# Designing a nanobody against a ChrR-like cupin

The target was a ChrR-like cupin domain-containing protein from Gordonia.

Target sequence: MDTSSVSTAGWDINPDGTADWVPWGEGDLARAKVLASGDDYMLVLVEARAGYRGSPHEHTSTEFSHVLSGRLRNQGIEMTSGGAYVAAIGSRHDDFEALEDATYLSVFRI

Starting nanobody, numbered sequentially along the chain: EVQLVESGGGLVQAGESLRLSCAASGSISSILLMGWYRQPPGKQREGVAAINVLDKPKYAESVKGRFAISKANAKNTVYLQMNSLRPEDTAVYYCKVATPYGSYWGQGTQVTVSS

Folding the sequences together gives this model.
Amino acid sequence: MDTSSVSTAGWDINPDGTADWVPWGEGDLARAKVLASGDDYMLVLVEARAGYRGSPHEHTSTEFSHVLSGRLRNQGIEMTSGGAYVAAIGSRHDDFEALEDATYLSVFRI
Amino acid sequence: EVQLVESGGGLVQAGESLRLSCAASGSISSILLMGWYRQPPGKQREGVAAINVLDKPKYAESVKGRFAISKANAKNTVYLQMNSLRPEDTAVYYCKVATPYGSYWGQGTQVTVSS
């Protein structure tokens, strides 16, 4: 790396994941923070307690997700650490439950 | 269910200012973005300004430098300070709240700027 200059123009860097938590979904079983955003995309970290259920909805943007820890059921399929999905625009999301405490990332446009 | 209550519209002279506010209430979980759209007479609704949970504002080119968006998190309220108003800013202004599950809209407040 050339040590004479380094530009961060066009970058928005969150080096330690610091962000405010917001309530997530119905009830008190999940919270989330937006780690980064740009071009209406959101990179969201969700912490869900066992028993959290996502509200049924239709995806209005492509949604990517990656499970960091725990176990959840998604559209009839159990997912654990390292698991991932992509959901297409127009697809239905109506079976999402944390089977134990879980942490996951999601990327979508809002 | 999110309920939006808008206020602050009215009739003003060109060059004057107005401040719009929109308070969100009800089921206020998962709100990631709050903002303002407007519908000028005879035109389609267009985006004006929005602010996300990271306090990042976004503005339409036509209002940059004149309008400022802000929010009060403790009140779940978004504000639009509209300075140096022009007749072409005349429109019904709508509050919007966005969640991953969909968007909610206010009923609209009329802003009329006379020359």

All structures and changes in binding were computational predictions, and none was checked by experiment.

## The CDR1 and CDR2 contacts

The first design combined Ser27Asp, Ser30Gly and Leu32Phe in the binder's CDR1. Ser27 had grazed target Glu26, Ser30 had hydrogen-bonded to the target backbone on either side of Trp24, and Leu32 had rested against target Trp24, Phe108 and Ile110. Predicted affinity fell sharply. No reliable complex emerged, so the contacts could not show which substitution was responsible.

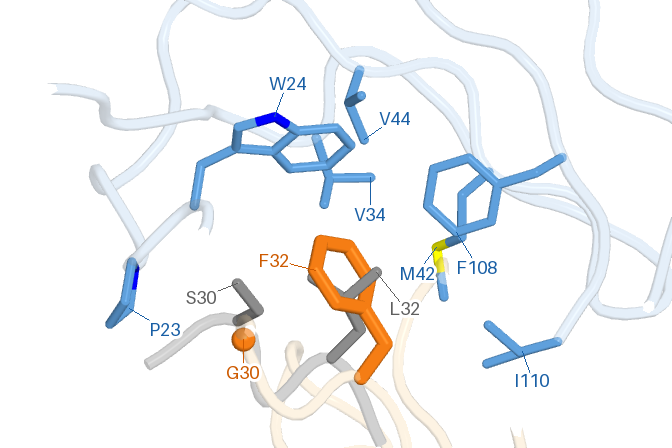
Leu32Phe and Ser30Gly near target Pro23, Trp24 and Phe108, with old side chains gray, new ones orange and target residues blue. The close-ups each come from a single predicted structure, whose polar contacts are dashed; the text goes by what most predictions agree on, which may be fewer bonds.

Val53Ile enlarged a CDR2 residue that lay against target Val34. It was predicted to be tolerated, without benefit, and the starting nanobody remained the running best. The binder shifted and Ile53 met target Val22 instead. New hydrogen bonds to the target backbone may have offset lost interactions with target Asp12, Ala36 and Ser37.

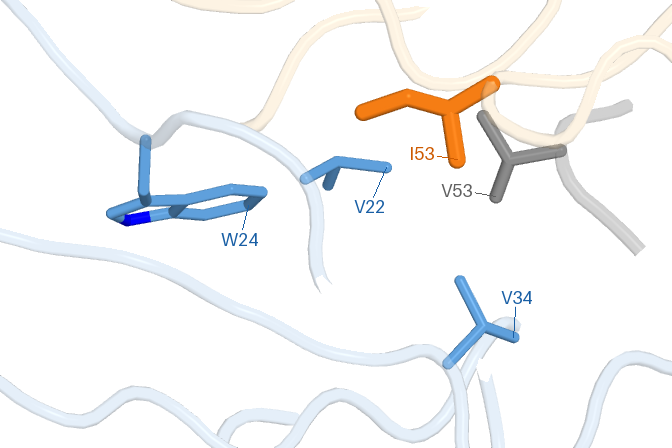
Val53Ile beside target Val22, Trp24 and Val34.

Ser29Gly removed the side chain of a binder serine that hydrogen-bonded to the backbone of target Pro23, Trp24 and Gly25. The substitution was computed to be unfavorable. Glycine only brushed target Gly25 and Glu26, suggesting that the hydroxyl had helped secure CDR1.

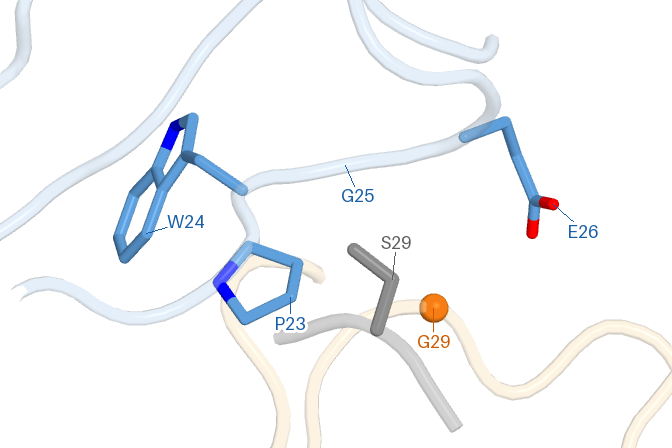
Ser29Gly beside the target loop from Pro23 to Glu26.

Asn52Asp placed a negative charge on the binder residue that hydrogen-bonded to target Ser37. Predicted affinity was essentially unchanged, and the substitution was set aside. Aspartate preserved the bond, probably because it matches asparagine in size and can also accept a hydrogen bond.

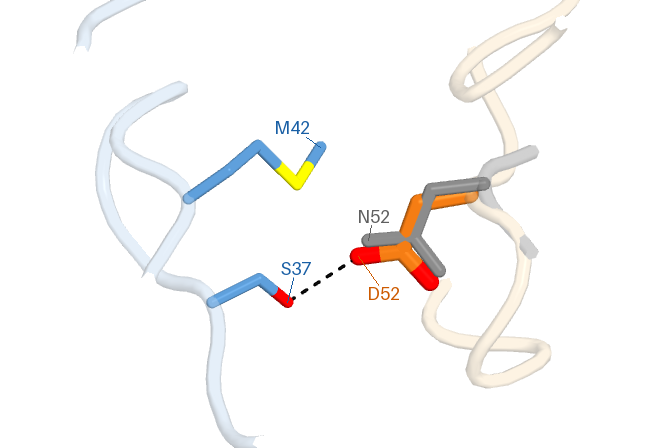
Asn52Asp with target Ser37 and Met42.

The next design joined Ser27Glu, Ser29Leu and Lys56Arg. The binder's serines had lain along the target loop from Pro23 to Glu26, while Lys56 had formed a salt bridge with target Asp12 and a hydrogen bond to the backbone of target Ser37. This was expected to be a much weaker binder, and it could not be placed with confidence. Losing the Ser29 hydroxyl may again have contributed.

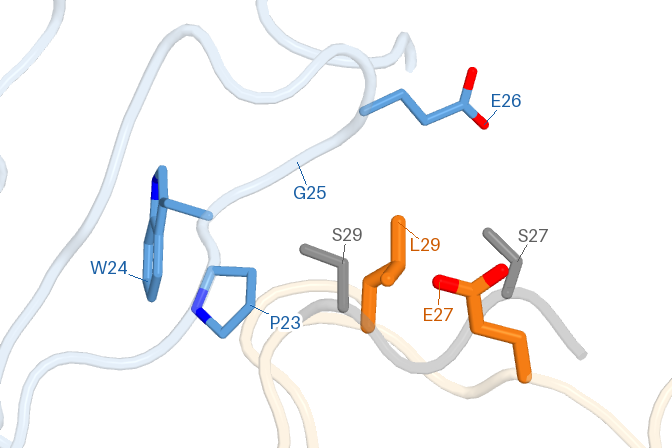
Ser29Leu and Ser27Glu near target Pro23, Trp24, Gly25 and Glu26.

Ser30Arg, Leu54Tyr and Tyr101Thr altered all three binder loops. Ser30 had sat against target Trp24, Leu54 against target Val34 and Ala36, and Tyr101 against target Ser55 and His57. The combination was predicted to be severely damaging. Without a dependable binding orientation, the cause remained unresolved.

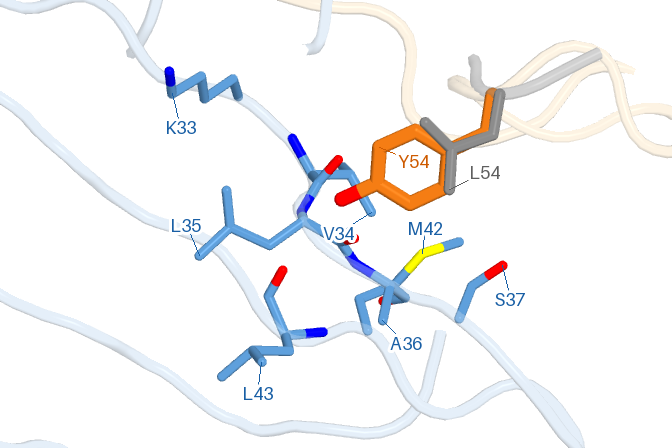
Leu54Tyr, superimposed on the earlier design's pose, near target Val34, Ala36 and Ser37.

Ser29Tyr, Ser30Lys and Lys56Gly replaced the binder serines that held the target backbone around Trp24 and the lysine paired with target Asp12. Predicted affinity was far lower, and the complex was poorly defined. Larger residues may have fitted badly so close to the target backbone, and glycine could not supply a salt bridge.

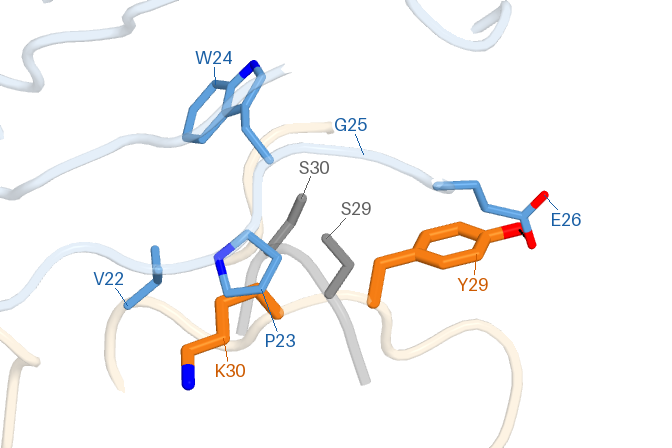
Ser29Tyr and Ser30Lys along target Val22 to Glu26.

Asn52His put a ring in place of the binder amide bonded to target Ser37. This substitution alone was computed to be strongly unfavorable. No trustworthy arrangement was found, but the tolerance for aspartate suggested that the site accommodated a short polar group more readily than a bulkier imidazole.

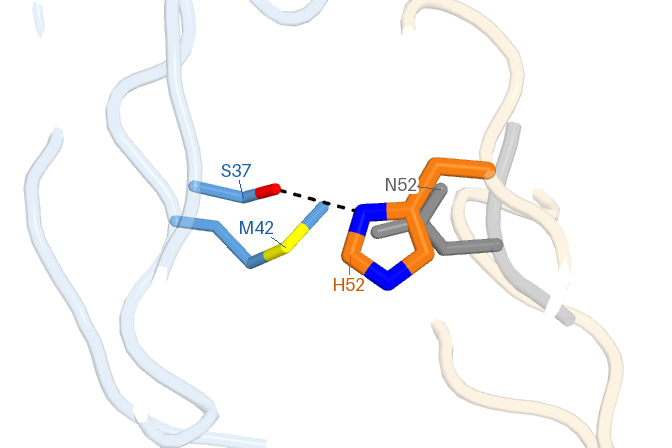
Asn52His with target Ser37 and Met42.

## Around target Trp24 and Phe108

Ser30Thr, Leu33Lys and Pro100Arg were made together, still on the starting nanobody. Ser30 had contacted target Pro23 through Gly25, Leu33 had lacked a steady partner, and Pro100 had leaned on target Trp24 and Phe108. Predicted affinity rose, and this design became the running best.

Binder Lys33 formed a salt bridge with target Asp40 and a hydrogen bond to the backbone of target Ile110. Arg100 retained the aromatic contacts and paired with target Glu63. Thr30 touched target Val22 and bonded to the backbone of target Pro23, while binder Ser29 lost its bond to target Gly25. Long basic side chains reaching acidic partners plausibly explained the gain, although no substitution was tested separately.

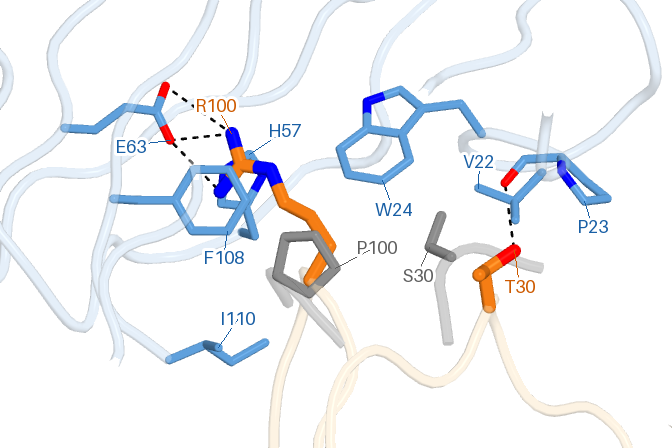
Pro100Arg and Ser30Thr with target Val22, Trp24, Glu63 and Phe108.

Leu32Ile, Leu54Ala and Thr99Leu were added to this new background. Binder Leu32 had nestled among target Trp24, Met42, Phe108 and Ile110, Leu54 had covered target Val34 and Ala36, and Thr99 had skimmed target Ile110. Predicted affinity fell. Ile32 no longer reached Met42 or Phe108, Ala54 lost Ala36, and Leu99 stayed peripheral. Reduced hydrophobic packing was the likely cost.

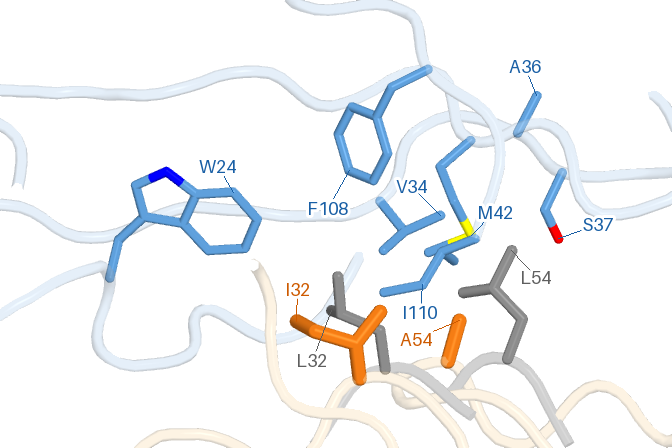
Leu32Ile and Leu54Ala with target Trp24, Val34, Ala36, Met42 and Phe108.

## The target strand at Val34 and its neighbors

Leu54Phe exchanged the binder leucine on target Val34 and Ala36 for an aromatic residue. It was predicted to be highly damaging. Phe54 kept only Val34, and hydrogen bonds from binder Asn52 and Lys56 to target Ser37 disappeared, as did that from binder Lys33 to target Ile110. The rigid ring probably prevented CDR2 from seating closely.

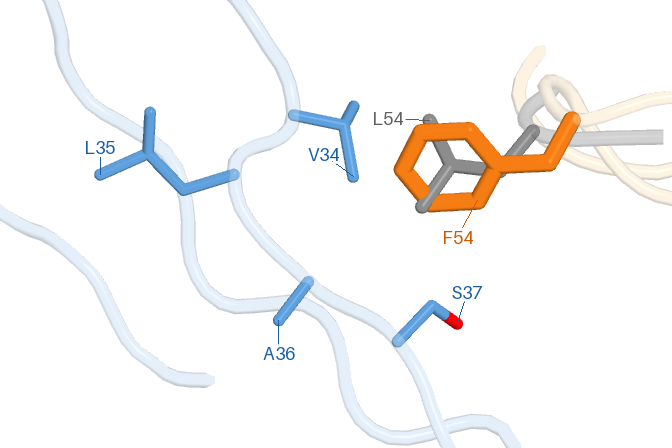
Leu54Phe beside the target strand from Val34 to Ser37.

Another design carried Val53Phe, Leu54Ile and Tyr101Asp. Binder Val53 and Leu54 had shared target Val34, while Tyr101 had touched target Gly25, Ser55 and His57. Predicted affinity dropped steeply. Phe53 spread onto target Val22 and Met42, but Ile54 lost target Ala36 and Asp101 lay near target Glu26. Repulsion between those acids and a poorer CDR2 fit may have outweighed the added packing.

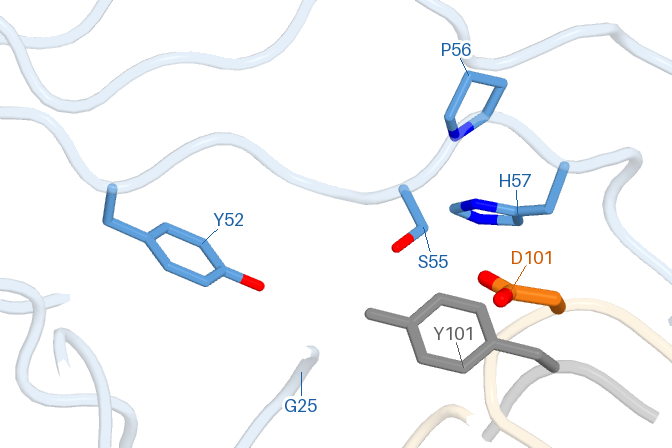
Tyr101Asp with target Gly25, Tyr52, Ser55 and His57.

Leu32Glu, Val53Pro and Leu54Arg changed the binder leucine on the target's Trp24 and Phe108 patch and both residues on target Val34. The result was expected to be a weaker binder. The nanobody moved, and its Arg54 took over the salt bridge to target Asp12 from Lys56. Pro53 touched target Val34 and Met42, but Glu32 retained only a glancing contact with target Ile110. A carboxylate was presumably ill suited to that nonpolar patch.

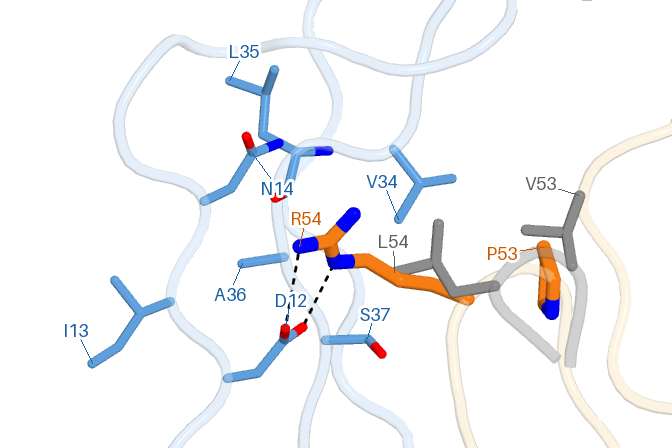
Leu54Arg and Val53Pro near target Asp12, Val34, Leu35 and Ala36.

Val53Ile was then tried on the running best carrying Thr30, Lys33 and Arg100, in which binder Val53 still lay against target Val34. It was computed to be favorable and was carried forward. Ile53 stayed on Val34, without the shift seen in the starting background. Its partner was unchanged, so the contacts did not explain the gain; perhaps the added salt bridges held the binder where the larger side chain could pack usefully.

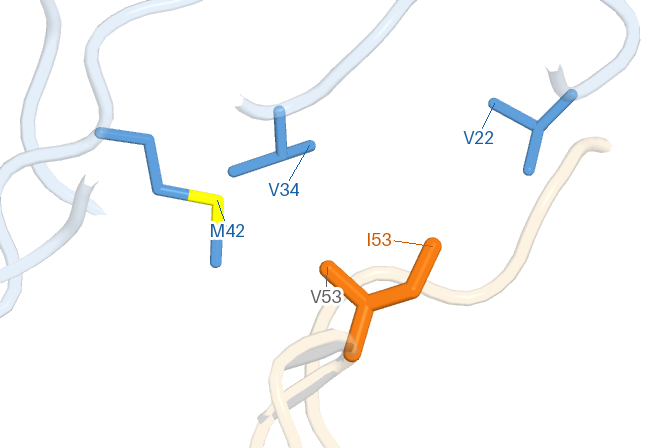
Val53Ile with target Val22, Val34 and Met42.

Leu32Ile, Lys56His and Ala98Val followed. Binder Leu32 had occupied the nonpolar patch, Lys56 had engaged target Asp12 and Ser37, and Ala98 had touched target Ile110. Predicted affinity was much lower. Val98 kept its contact, but Ile32 lost target Trp24, His56 scarcely reached Asp12, and binder Arg100 left target Phe108. Histidine, shorter and mostly uncharged, was probably a poor replacement for lysine, compounding the lost packing.

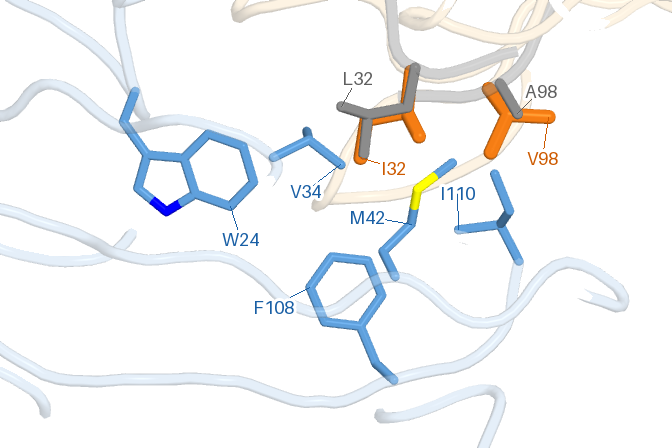
Leu32Ile and Ala98Val with target Trp24, Met42, Phe108 and Ile110.

Leu32Trp, Leu54Tyr and Tyr101Glu replaced the binder leucines on the nonpolar patch and the Val34 strand, along with a tyrosine that had contacted target Gly25, Tyr52, Ser55 and His57. The set was computed to be very unfavorable. Trp32 made broader contact and Tyr54 bonded to the target backbone, but Glu101 kept only His57. The binder shifted, breaking hydrogen bonds to target Ser37 and Ile110. The large rings may have gained their contacts by displacing the surrounding interface.

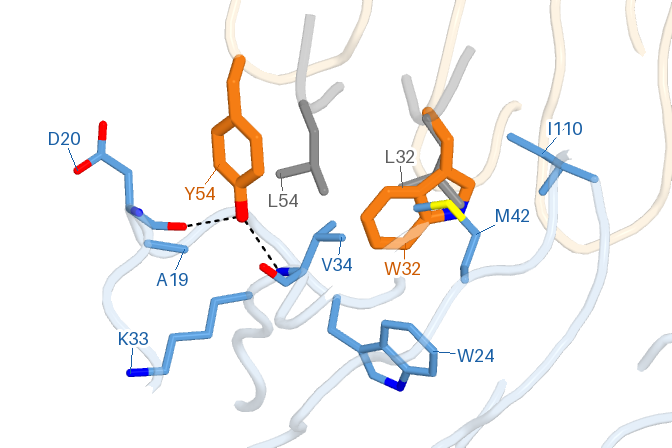
Leu32Trp and Leu54Tyr near target Asp20, Trp24, Val34 and Met42.

## Around target Ser37 and Ile110

The next design combined Asn52Asp, Thr99Glu and Gly102Asp. Binder Asn52 had bonded to target Ser37 and touched target Met42, Thr99 had grazed target Ile110, and Gly102 had no consistent contact. The combination was predicted to be advantageous and became the running best.

Asp52 kept the same partners, neither Glu99 nor Asp102 gained any, and binder Tyr101 lost target Gly25 and Ser55. The contacts therefore did not account for the improvement. Asn52Asp alone had been neutral in a different background, which left the credit unassigned.

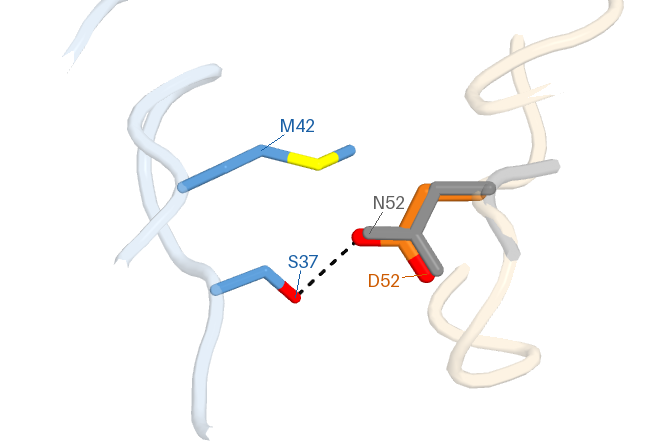
Asn52Asp beside target Ser37 and Met42.

Lys33Thr, Leu54Lys and Arg100Lys were introduced into that design. Binder Lys33 had engaged target Asp40 and Ile110, Leu54 target Val34 and Ala36, and Arg100 target Trp24, Phe108 and Glu63. Predicted affinity fell. Lys100 kept arginine's partners and Lys54 lay along the target strand, but Thr33 lost both the salt bridge and the backbone hydrogen bond. That loss was a plausible cause, though it was not isolated.

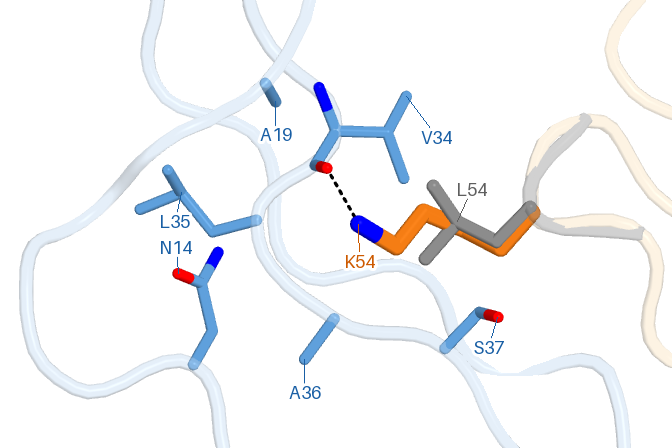
Leu54Lys with target Val34, Leu35 and Ala36.

Leu54Ala, on its own, shortened the binder side chain spanning target Val34 and Ala36. It was computed to be unfavorable and was not retained. Alanine lost both contacts and only brushed target Ser37. A new salt bridge between binder Lys58 and target Asp39 apparently did not compensate for the missing packing.

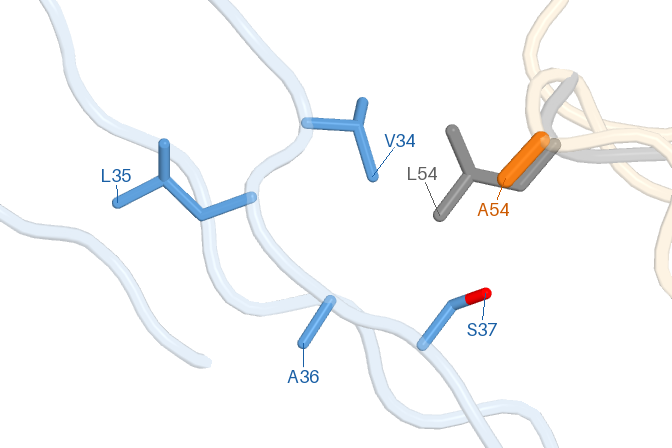
Leu54Ala beside target Val34, Ala36 and Ser37.

## The interface as a whole

The best design overall carried Ser30Thr, Leu33Lys, Asn52Asp, Val53Ile, Thr99Glu, Pro100Arg and Gly102Asp. Its predicted affinity was far higher than that of the starting nanobody, and its interface was modelled with confidence.

Final sequence: EVQLVESGGGLVQAGESLRLSCAASGSISTILKMGWYRQPPGKQREGVAAIDILDKPKYAESVKGRFAISKANAKNTVYLQMNSLRPEDTAVYYCKVAERYDSYWGQGTQVTVSS

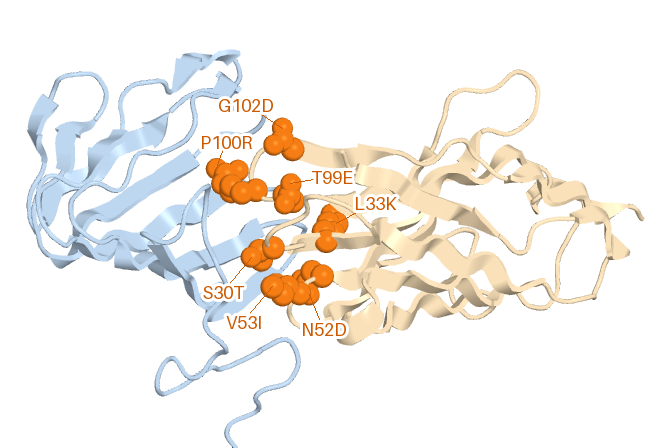
The final complex, with the target pale blue, the binder pale orange and side chains that differ from the start as orange spheres.

The predictions favored medium-sized aliphatic side chains on the target's nonpolar surfaces: binder Leu32 on target Trp24, Met42, Phe108 and Ile110, and binder Ile53 and Leu54 on the target's Val34 strand. The evidence was clearest at binder position 54, where alanine and phenylalanine each lowered predicted affinity alone. The benefit of Ile53 depended on its background.

Around this core, they favored long basic residues facing the target's acids: binder Lys33 and Lys58 at target Asp40, Lys56 at target Asp12, and Arg100 at target Glu63. Small polar residues suited binder positions 29 and 30, beside the target's Trp24 loop, and position 52, at target Ser37. Binder Ala98 on target Ile110 and Tyr101 on target His57 completed the interface.

The predictions argued against glycine at binder position 29, histidine at 52, and a much smaller or aromatic residue at 54. More tentatively, because the substitutions came in groups, they also disfavored bulky residues at 29 and 30, replacing Leu32, shortening Lys33 or Lys56, and placing an acid at 101.